Stepwise mutation of a minibinder against a PadR family regulator

The starting design was a 91-residue helical minibinder, modelled with its third and fourth helices and their connecting loop against the regulatory protein PadR, a transcriptional regulator from Micrococcales. All structures and binding outcomes were computed, and none was measured.

Target sequence: MSIHRDPQLLKGILPTLVLALLRTEESYGYELVTRLQAGGLTDVATGTVYPILTRLEREGAITSRLVASSSGPARKYYAPTLHGAVRLAQGLAAWNELSEIVNILTPGEI

Starting binder sequence: DRFRRLFERFYDYLKRNFSEEQRRELKRLLSALRSEARRSGSGSPVAIVSAAAKAIFDFADRHGFDARHANRRLVAAVSFVLDVIVELASQ

Computed backbone of the complex, before any changes:
């Protein structure tokens, strides 16, 4: 099965994935949910992603700004801070280390 | 190779966005972190990133950047440095 059907694994990595996508390009909340789904997390929902954005902003890992729109309400765009960039690097490094440990402990599972 | 091309783009970005002093300090930071990774036996990318974090926050303090609201250009440059370091440490 895939990671999006294991909520505990997803909860552990999703903030790092959010930071990674925002590093590539800033996004508003719904667009980010769509980008996560397009990347393979097809069952991820706004109810899961928006609390993560709120927490990351409260902790200083991302910032937001309002961007005016001629065709609708202003949108809140998120981007990583310097603290967020460090947190992303820490998360990726930790994930890579864990992935290597899993491979060592489960030989032959390719 | 891929790292050479990435460093060329990084160097061009620094030239367009930072003072000569800031560019020298960021280059020294990258060199110091690479040396630290080699000295520590390249055993833990997490440890290397933690050392990088300290050095980056020290740099931000010296130049008056708030790590939680840092200049977008600084965040972009630092993200690139961190990405390269994580990639190299994972080898």
């Amino acid at each position: 099965m895939s990671i999006h059907r294991d909520p505990q694994l997803l909860k552990g990595i999703l903030p790092t994935l959010v930071l990674a996508l925002l590093r590539t390009e800033e996004s508003y909340g719904y667009e980010l949910v769509t980008r996560l789904q397009a990347g393979g997390l097809t069952d991820v929902a706004t109810g899961t992603v928006y609390p993560i954005l709120t927490r990351l902003e409260r902790e200083g890992a991302i910032t937001s700004r309002l961007v005016a729109s001629s065709s609708g309400p202003a949108r809140k765009y998120y981007a990583p801070t310097l603290h967020g960039a460090v947190r992303l690097a820490q998360g990726l490094a930790a994930w890579n280390e864990l992935s290597e440990i899993v491979n060592i402990l489960t030989p032959g599972e390719i | 190779d891929r790292f050479r091309r990435l460093f060329e783009r990084f160097y061009d970005y620094l030239k367009r966005n930072f003072s000569e002093e800031q560019r020298r300090e960021l280059k020294r930071l990258l060199s110091a972190l690479r040396s630290e990774a080699r000295r520590s036996g390249s055993g833990s990318p997490v440890a290397i990133v933690s050392a990088a974090a300290k050095a980056i926050f020290d740099f931000a303090d010296r130049h008056g950047f708030d790590a939680r609201h840092a200049n977008r250009r600084l965040v972009a440059a630092v993200s690139f440095v961190l990405d390269v370091i994580v990639e190299l440490a994972s080898q």

Binder Val46, Val49, Ala53, Ile56 and Phe57 lay along the target helix spanning Leu82 to Glu97. The loop formed backbone hydrogen bonds with target Leu82 and His83. From helix 4, binder Leu82 met target Val86 and Ala89, and Asp83 formed a salt bridge with target Arg23. Each step mutated the best binder so far, called the template, and was compared with it.

Step 1. V75I+S79A+D83S was predicted to be highly damaging. In helix 4, Val75 had rested on target Thr81, while Ser79 and Asp83 had met target Arg23. The variant had no reliable pose, possibly because neutral serine could not replace the salt bridge. The template was retained.

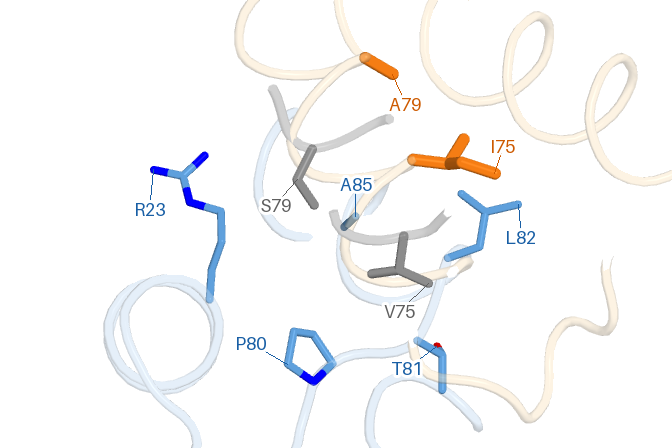
V75I+S79A overlaid on the template's pose near target Arg23 and Thr81, with old side chains gray, new ones orange and target residues blue. These views use one predicted model apiece and draw its polar contacts as dashes; the description keeps to bonds found in a majority of the models.

Step 2. V49L+A67L+A70F greatly decreased predicted affinity. Val49 had packed against target Ala89 and Gln90, and both loop alanines against target Leu82. No convincing complex remained. All three replacements were larger and may have crowded a close fit.

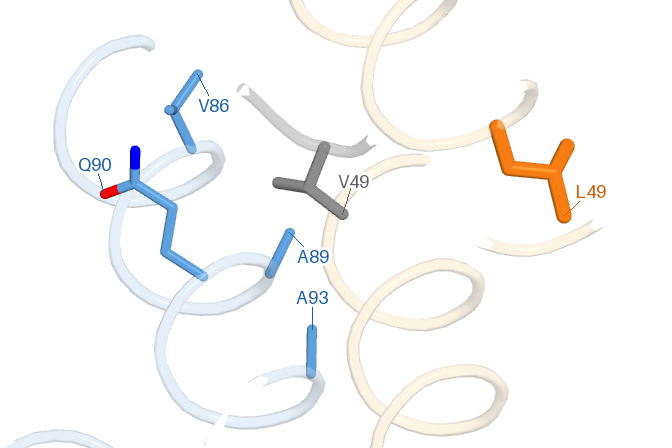
V49L overlaid on the template's pose, beside target Ala89 and Gln90.

Step 3. F57Y+A67E+H69S+V86R was predicted to improve binding and became the template. Tyr57 kept the phenylalanine's packing on target Leu82 and Val86 and hydrogen-bonded to target His83, as its added hydroxyl would allow. Glu67 preserved the loop's backbone bonds, and Ser69 added one to target Leu82, where histidine had only grazed target Thr63. Binder Val86 had scarcely reached target Asn96, whereas the longer arginine lay against target Leu92 and Ala93. Unchanged Ser50 also gained a hydrogen bond to target Gln90. No single mutation could be credited.

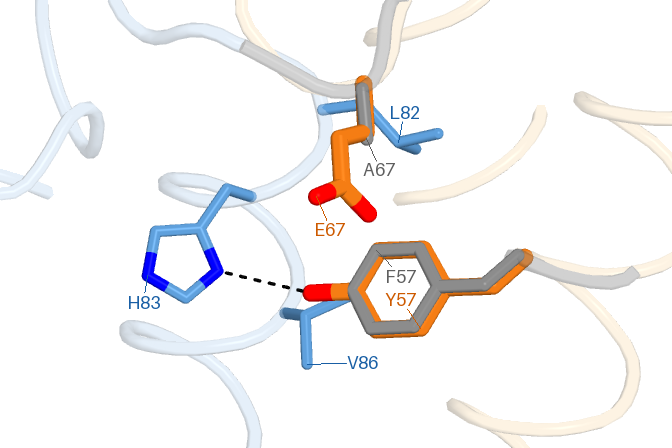
A67E+F57Y with target Leu82, His83 and Val86.

Step 4. V49F+R72H+V78I was predicted to impair binding severely, leaving no dependable pose. Arg72 had been marginal, just brushing target Glu26. Added bulk at Val49, facing target Ala89 and Gln90, or at Val78, facing target Leu82, seemed a likelier cause.

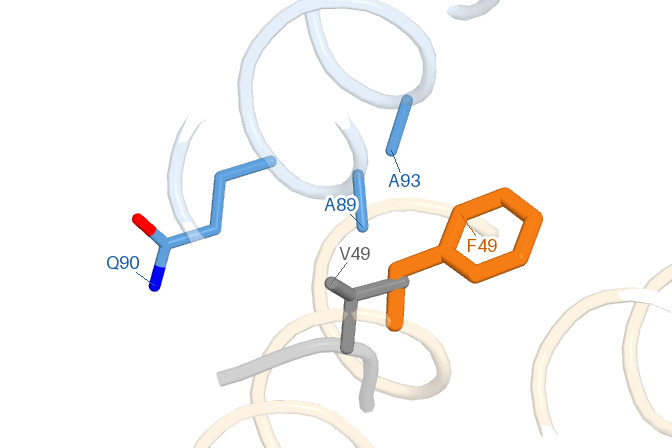
V49F with target Ala89, Gln90 and Ala93.

Step 5. With V46T+V49P+V78A+D83E, predicted affinity fell sharply, and the binder could not be placed with confidence. Threonine added polarity where Val46 had covered target Ala93 and Ala94, and proline may have distorted helix 3. Alanine shortened a side chain touching target Leu82, while glutamate kept the charge facing target Arg23 but changed its reach.

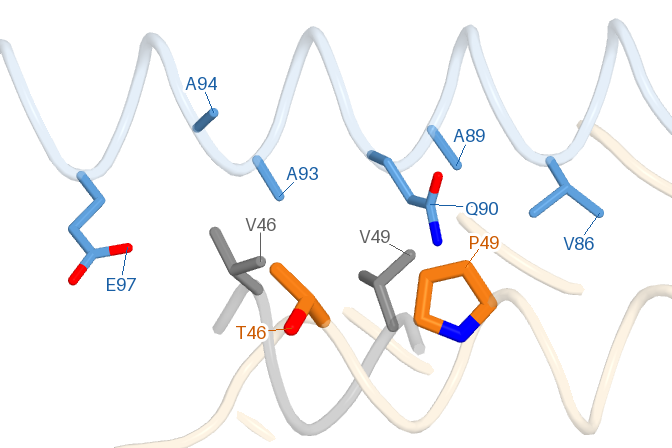
V46T+V49P with target Ala89, Gln90, Ala93 and Ala94.

Step 6. V46F+A53T+E67D was predicted to be very damaging. Val46 had faced target Ala93 and Ala94, and Ala53 had faced target Val86, so larger residues may have held the helices apart. Aspartate could also have altered the loop's backbone bonding, but no pose was firm enough to tell.

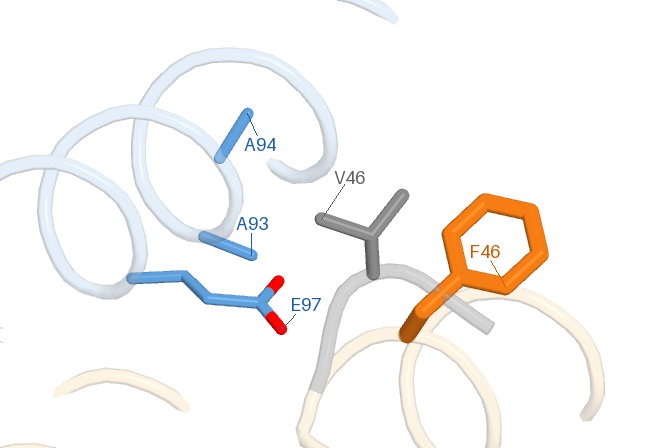
V46F with target Ala93, Ala94 and Glu97.

Step 7. V46Q+E67T+L82K+D83T strongly impaired predicted binding and gave no settled pose. Polar or charged groups replaced binder Val46 and Leu82, which had covered nonpolar parts of the target helix. The salt bridge to target Arg23 lost its acid, and the hydrogen-bonded loop received a branched residue. Any of these could have contributed.

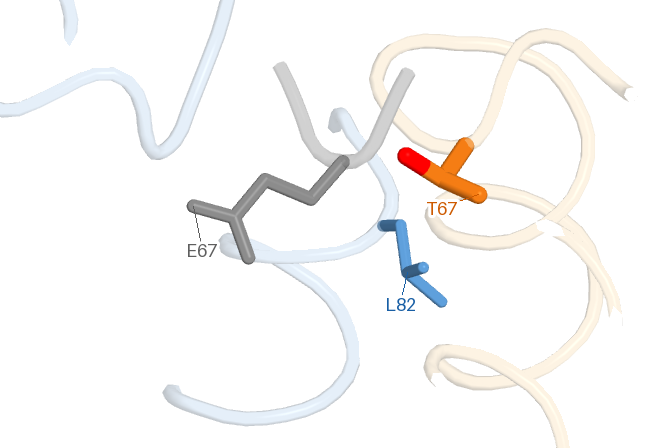
E67T overlaid on the template's pose, beside target Leu82.

Step 8. L14V+V75I+V78A was predicted to be advantageous and was carried forward. Ile75 packed on target Thr81 as valine had, Ala78 largely withdrew from target Leu82, and position 14 in helix 1 had no persistent target contact before or after. Binder Pro45 gained packing on target Glu97. The binder may have settled differently, although the contacts did not clearly explain the gain. V75I and V78A had appeared in steps 1 and 5, suggesting that their companion mutations caused those losses.

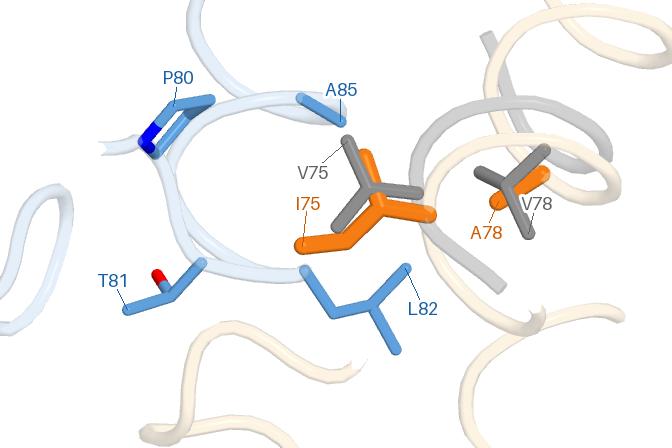
V75I+V78A with target Thr81, Leu82 and Ala85.

Step 9. For V46N+V49T+S79T, predicted affinity decreased greatly. Asn46 hydrogen-bonded to target Glu97 but gave up the valine's packing on target Ala93, Ala94 and Glu97. Thr49 still met target Ala89 and Gln90, and Thr79 still met target Arg23. Elsewhere, binder Pro45, Ser50 and Arg86 lost their contacts with target Glu97, Gln90 and Ala93, respectively. The new hydrogen bond apparently could not offset the loosened interface.

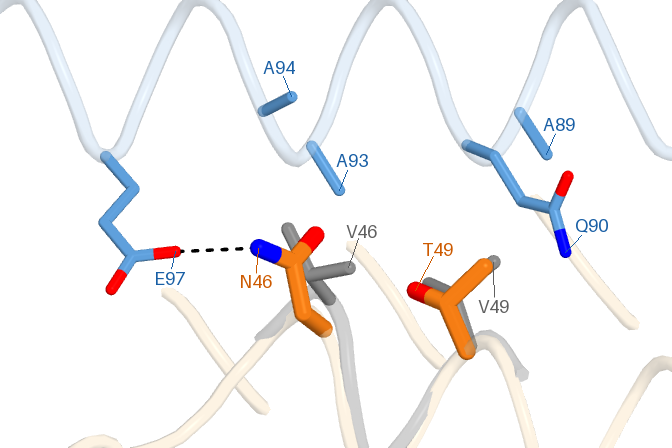
V46N+V49T with target Ala89, Gln90, Ala93 and Glu97.

Step 10. A32E+D66S+F80L increased predicted affinity and supplied the next template. None of the replaced residues had held a lasting target contact, and of the new ones only Ser66, in the loop, grazed target Leu82. Binder Ser69 showed its backbone bond to that leucine again, while Glu67 stopped packing on it, and Arg86 gained target Ala89. The benefit was probably indirect, perhaps through loop shape or internal packing.

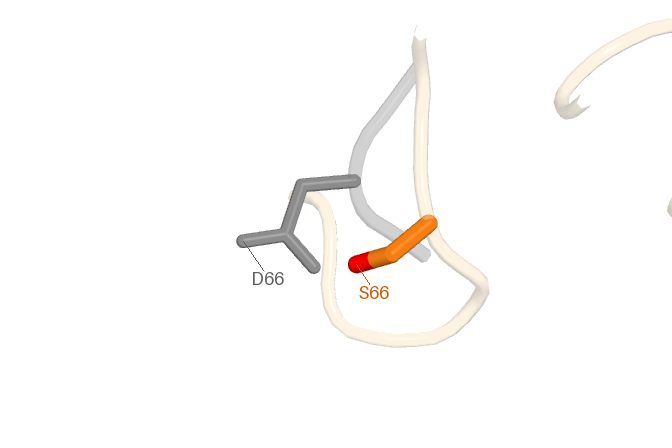
D66S, with no target residue close enough to be drawn.

Step 11. S44W+R68K+L82Q was predicted to impair binding heavily, and no credible pose was found. Glutamine made binder Leu82 polar where it had covered target Val86 and Ala89. Lysine kept the charge but not the shape of Arg68, which had lain against target Gly60. Tryptophan added bulk where Ser44 had only skimmed target Glu97.

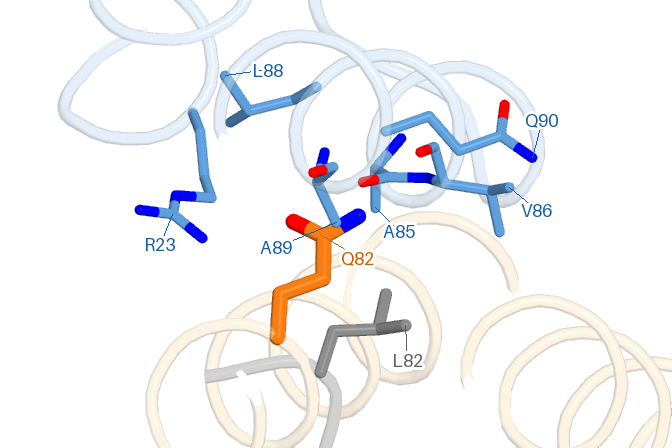
L82Q overlaid on the template's pose, near target Val86 and Ala89.

Step 12. V49R+R68V+L82V caused a large decrease in predicted affinity, with no well-defined complex. Binder Val49 and Leu82 had shared target Ala89, and a long charged residue at one with a shorter residue at the other probably spoiled that fit. Valine at 68 may also have fallen short of target Gly60.

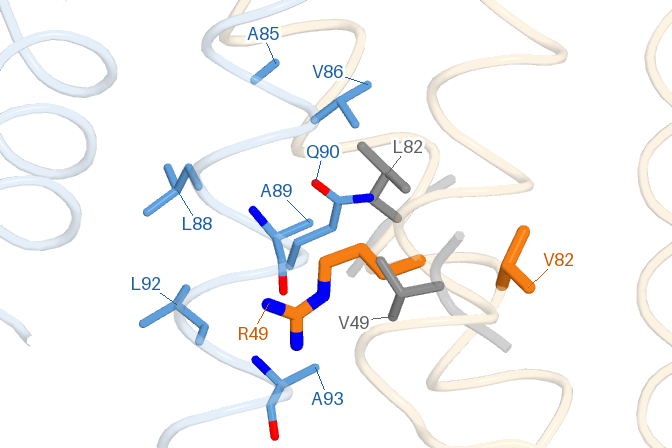
V49R+L82V overlaid on the template's pose, near target Val86, Ala89 and Gln90.

Step 13. R68L+S69K+L82E was predicted to be severely damaging, and its placement was uncertain. It altered adjacent loop residues that had touched target Gly60 and bonded to the backbone of target Leu82. It also put an acid where binder Leu82 had met target Val86 and Ala89, neither of which could compensate a buried charge.

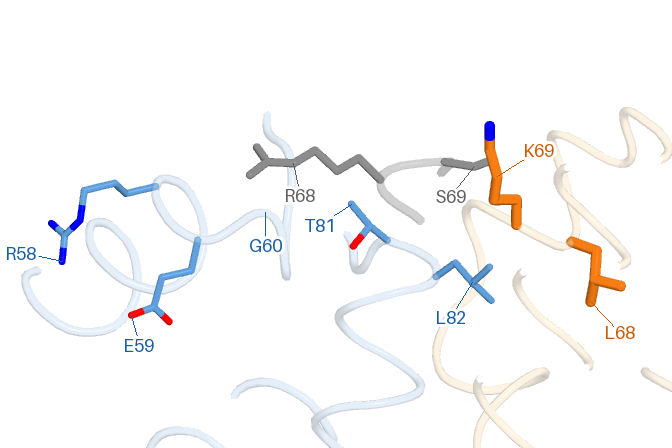
S69K+R68L overlaid on the template's pose, near target Glu59, Gly60 and Leu82.

Step 14. Predicted binding was greatly impaired by V46I+R68M+R86N, which yielded no trustworthy pose. Isoleucine added only a methylene opposite target Ala93 and Ala94, but both arginines were replaced as well. Asparagine was probably too short to cover target Ala89 and Leu92, and methionine removed the charge beside target Gly60.

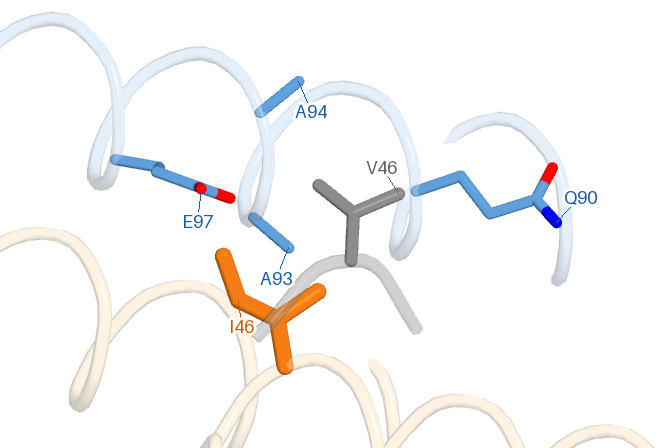
V46I overlaid on the template's pose, beside target Ala93, Ala94 and Glu97.

Step 15. V46D+V49N+I75Y lowered predicted affinity steeply and left the binding mode unresolved. The valines that had covered target Ala89, Ala93 and Ala94 became polar, and Asp46 may have been repelled by nearby target Glu97. Tyrosine also demanded more room than isoleucine beside target Thr81.

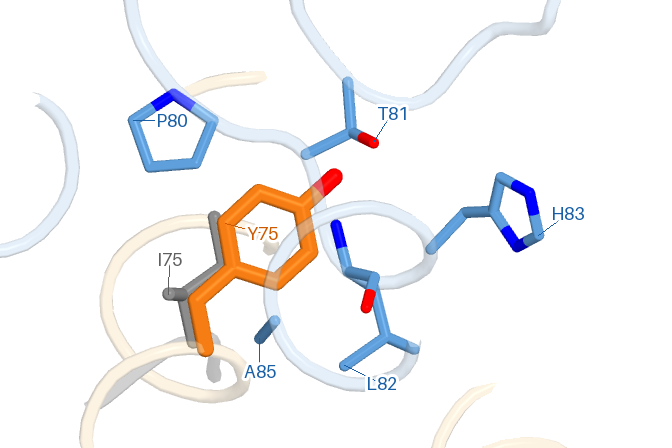
I75Y overlaid on the template's pose, near target Pro80, Thr81 and Leu82.

Step 16. V46I+I56V+S69N+R86E was predicted to be strongly damaging, with no secure pose. V46I recurred, again without being isolated. Valine shortened a side chain packed on target Leu82, and asparagine replaced the serine bonded to that residue's backbone. Glutamate reversed the charge over target Ala89 and Leu92, possibly a poor match near target Glu97.

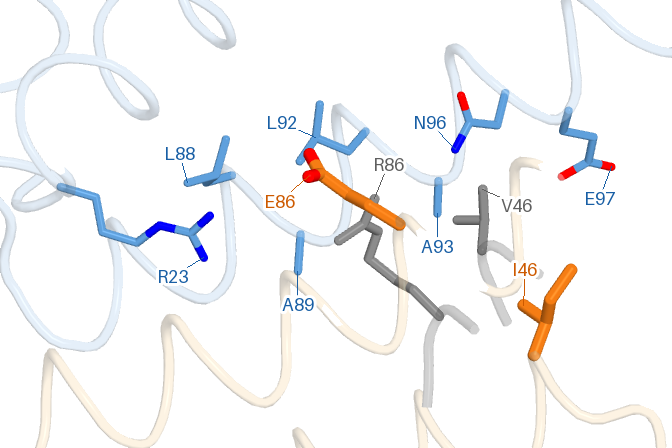
V46I+R86E overlaid on the template's pose, near target Leu92, Ala93 and Glu97.

Step 17. With V49T+S66I+R86M, predicted affinity dropped substantially and no clear pose emerged. Threonine again placed a hydroxyl at the contact with target Ala89 and Gln90, and isoleucine enlarged a loop residue close to target Leu82. Methionine could in principle pack on target Ala89 and Leu92 as arginine had, so the cause remained unclear.

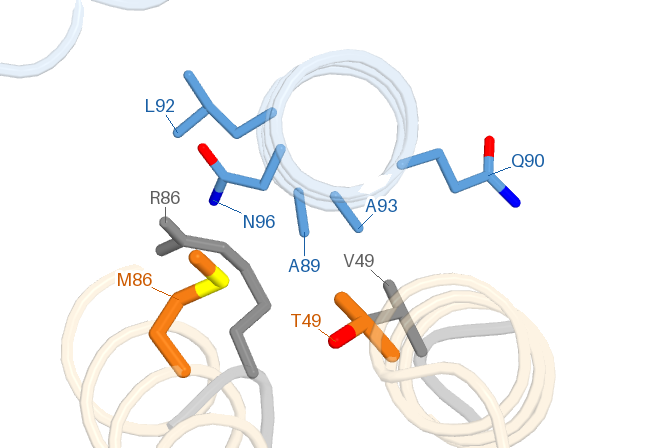
V49T+R86M with target Ala89, Gln90 and Leu92.

Step 18. P45W+S50T+I56M was predicted to impair binding considerably. Trp45 packed on target Ala93 instead of Glu97, Thr50 lost the serine's hydrogen bond to target Gln90, and Met56 kept only a slight contact with target Leu82. Binder Arg86 also left target Ala89. The large aromatic residue apparently did not make up for these losses.

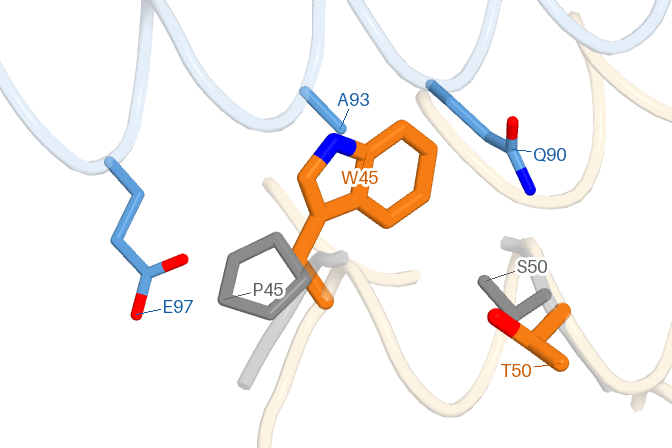
P45W+S50T with target Gln90, Ala93 and Glu97.

The best design overall was the template from step 10, combining the mutations of steps 3, 8 and 10. Its interface was modelled with confidence, and its predicted binding was far better than that of the start.

Final binder sequence: DRFRRLFERFYDYVKRNFSEEQRRELKRLLSELRSEARRSGSGSPVAIVSAAAKAIYDFADRHGFSERSANRRLIAAASLVLDVIRELASQ

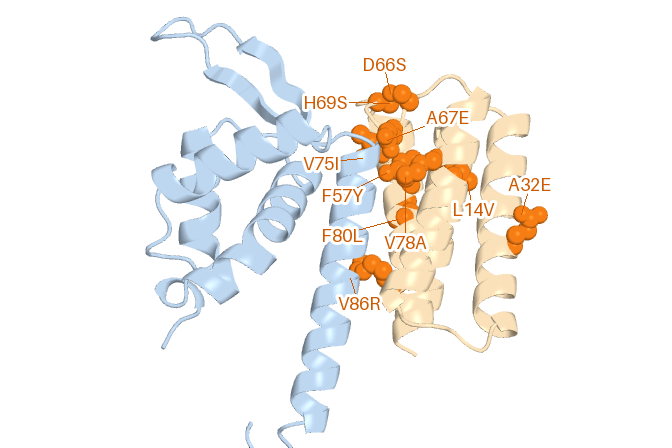
The final complex, with the target pale blue, the binder pale orange and side chains differing from the start shown as orange spheres.

Because mutations always came in groups, preferences at single positions remained inferences. The predictions favored compact nonpolar residues along the target helix: binder Val46 on Ala93 and Ala94, Val49 on Ala89 and Gln90, Ala53 on Val86, and Leu82 on Val86 and Ala89. Target Leu82 was best enclosed by binder Ile56, Tyr57 and Leu74, with backbone hydrogen bonds from loop residues Glu67 and Ser69, while binder Ile75 covered target Thr81.

Around this core, the predictions favored hydrogen bonds from binder Tyr57 to target His83 and from Ser50 to target Gln90, and an aspartate at binder position 83 paired with target Arg23. They also favored long arginine side chains at binder positions 68 and 86, against target Gly60 and target Ala89 and Leu92, respectively. They argued against added bulk, polarity or charge at binder positions 46 and 49, a shorter or polar replacement for binder Leu82, and substitution of Asp83 or either of those arginines.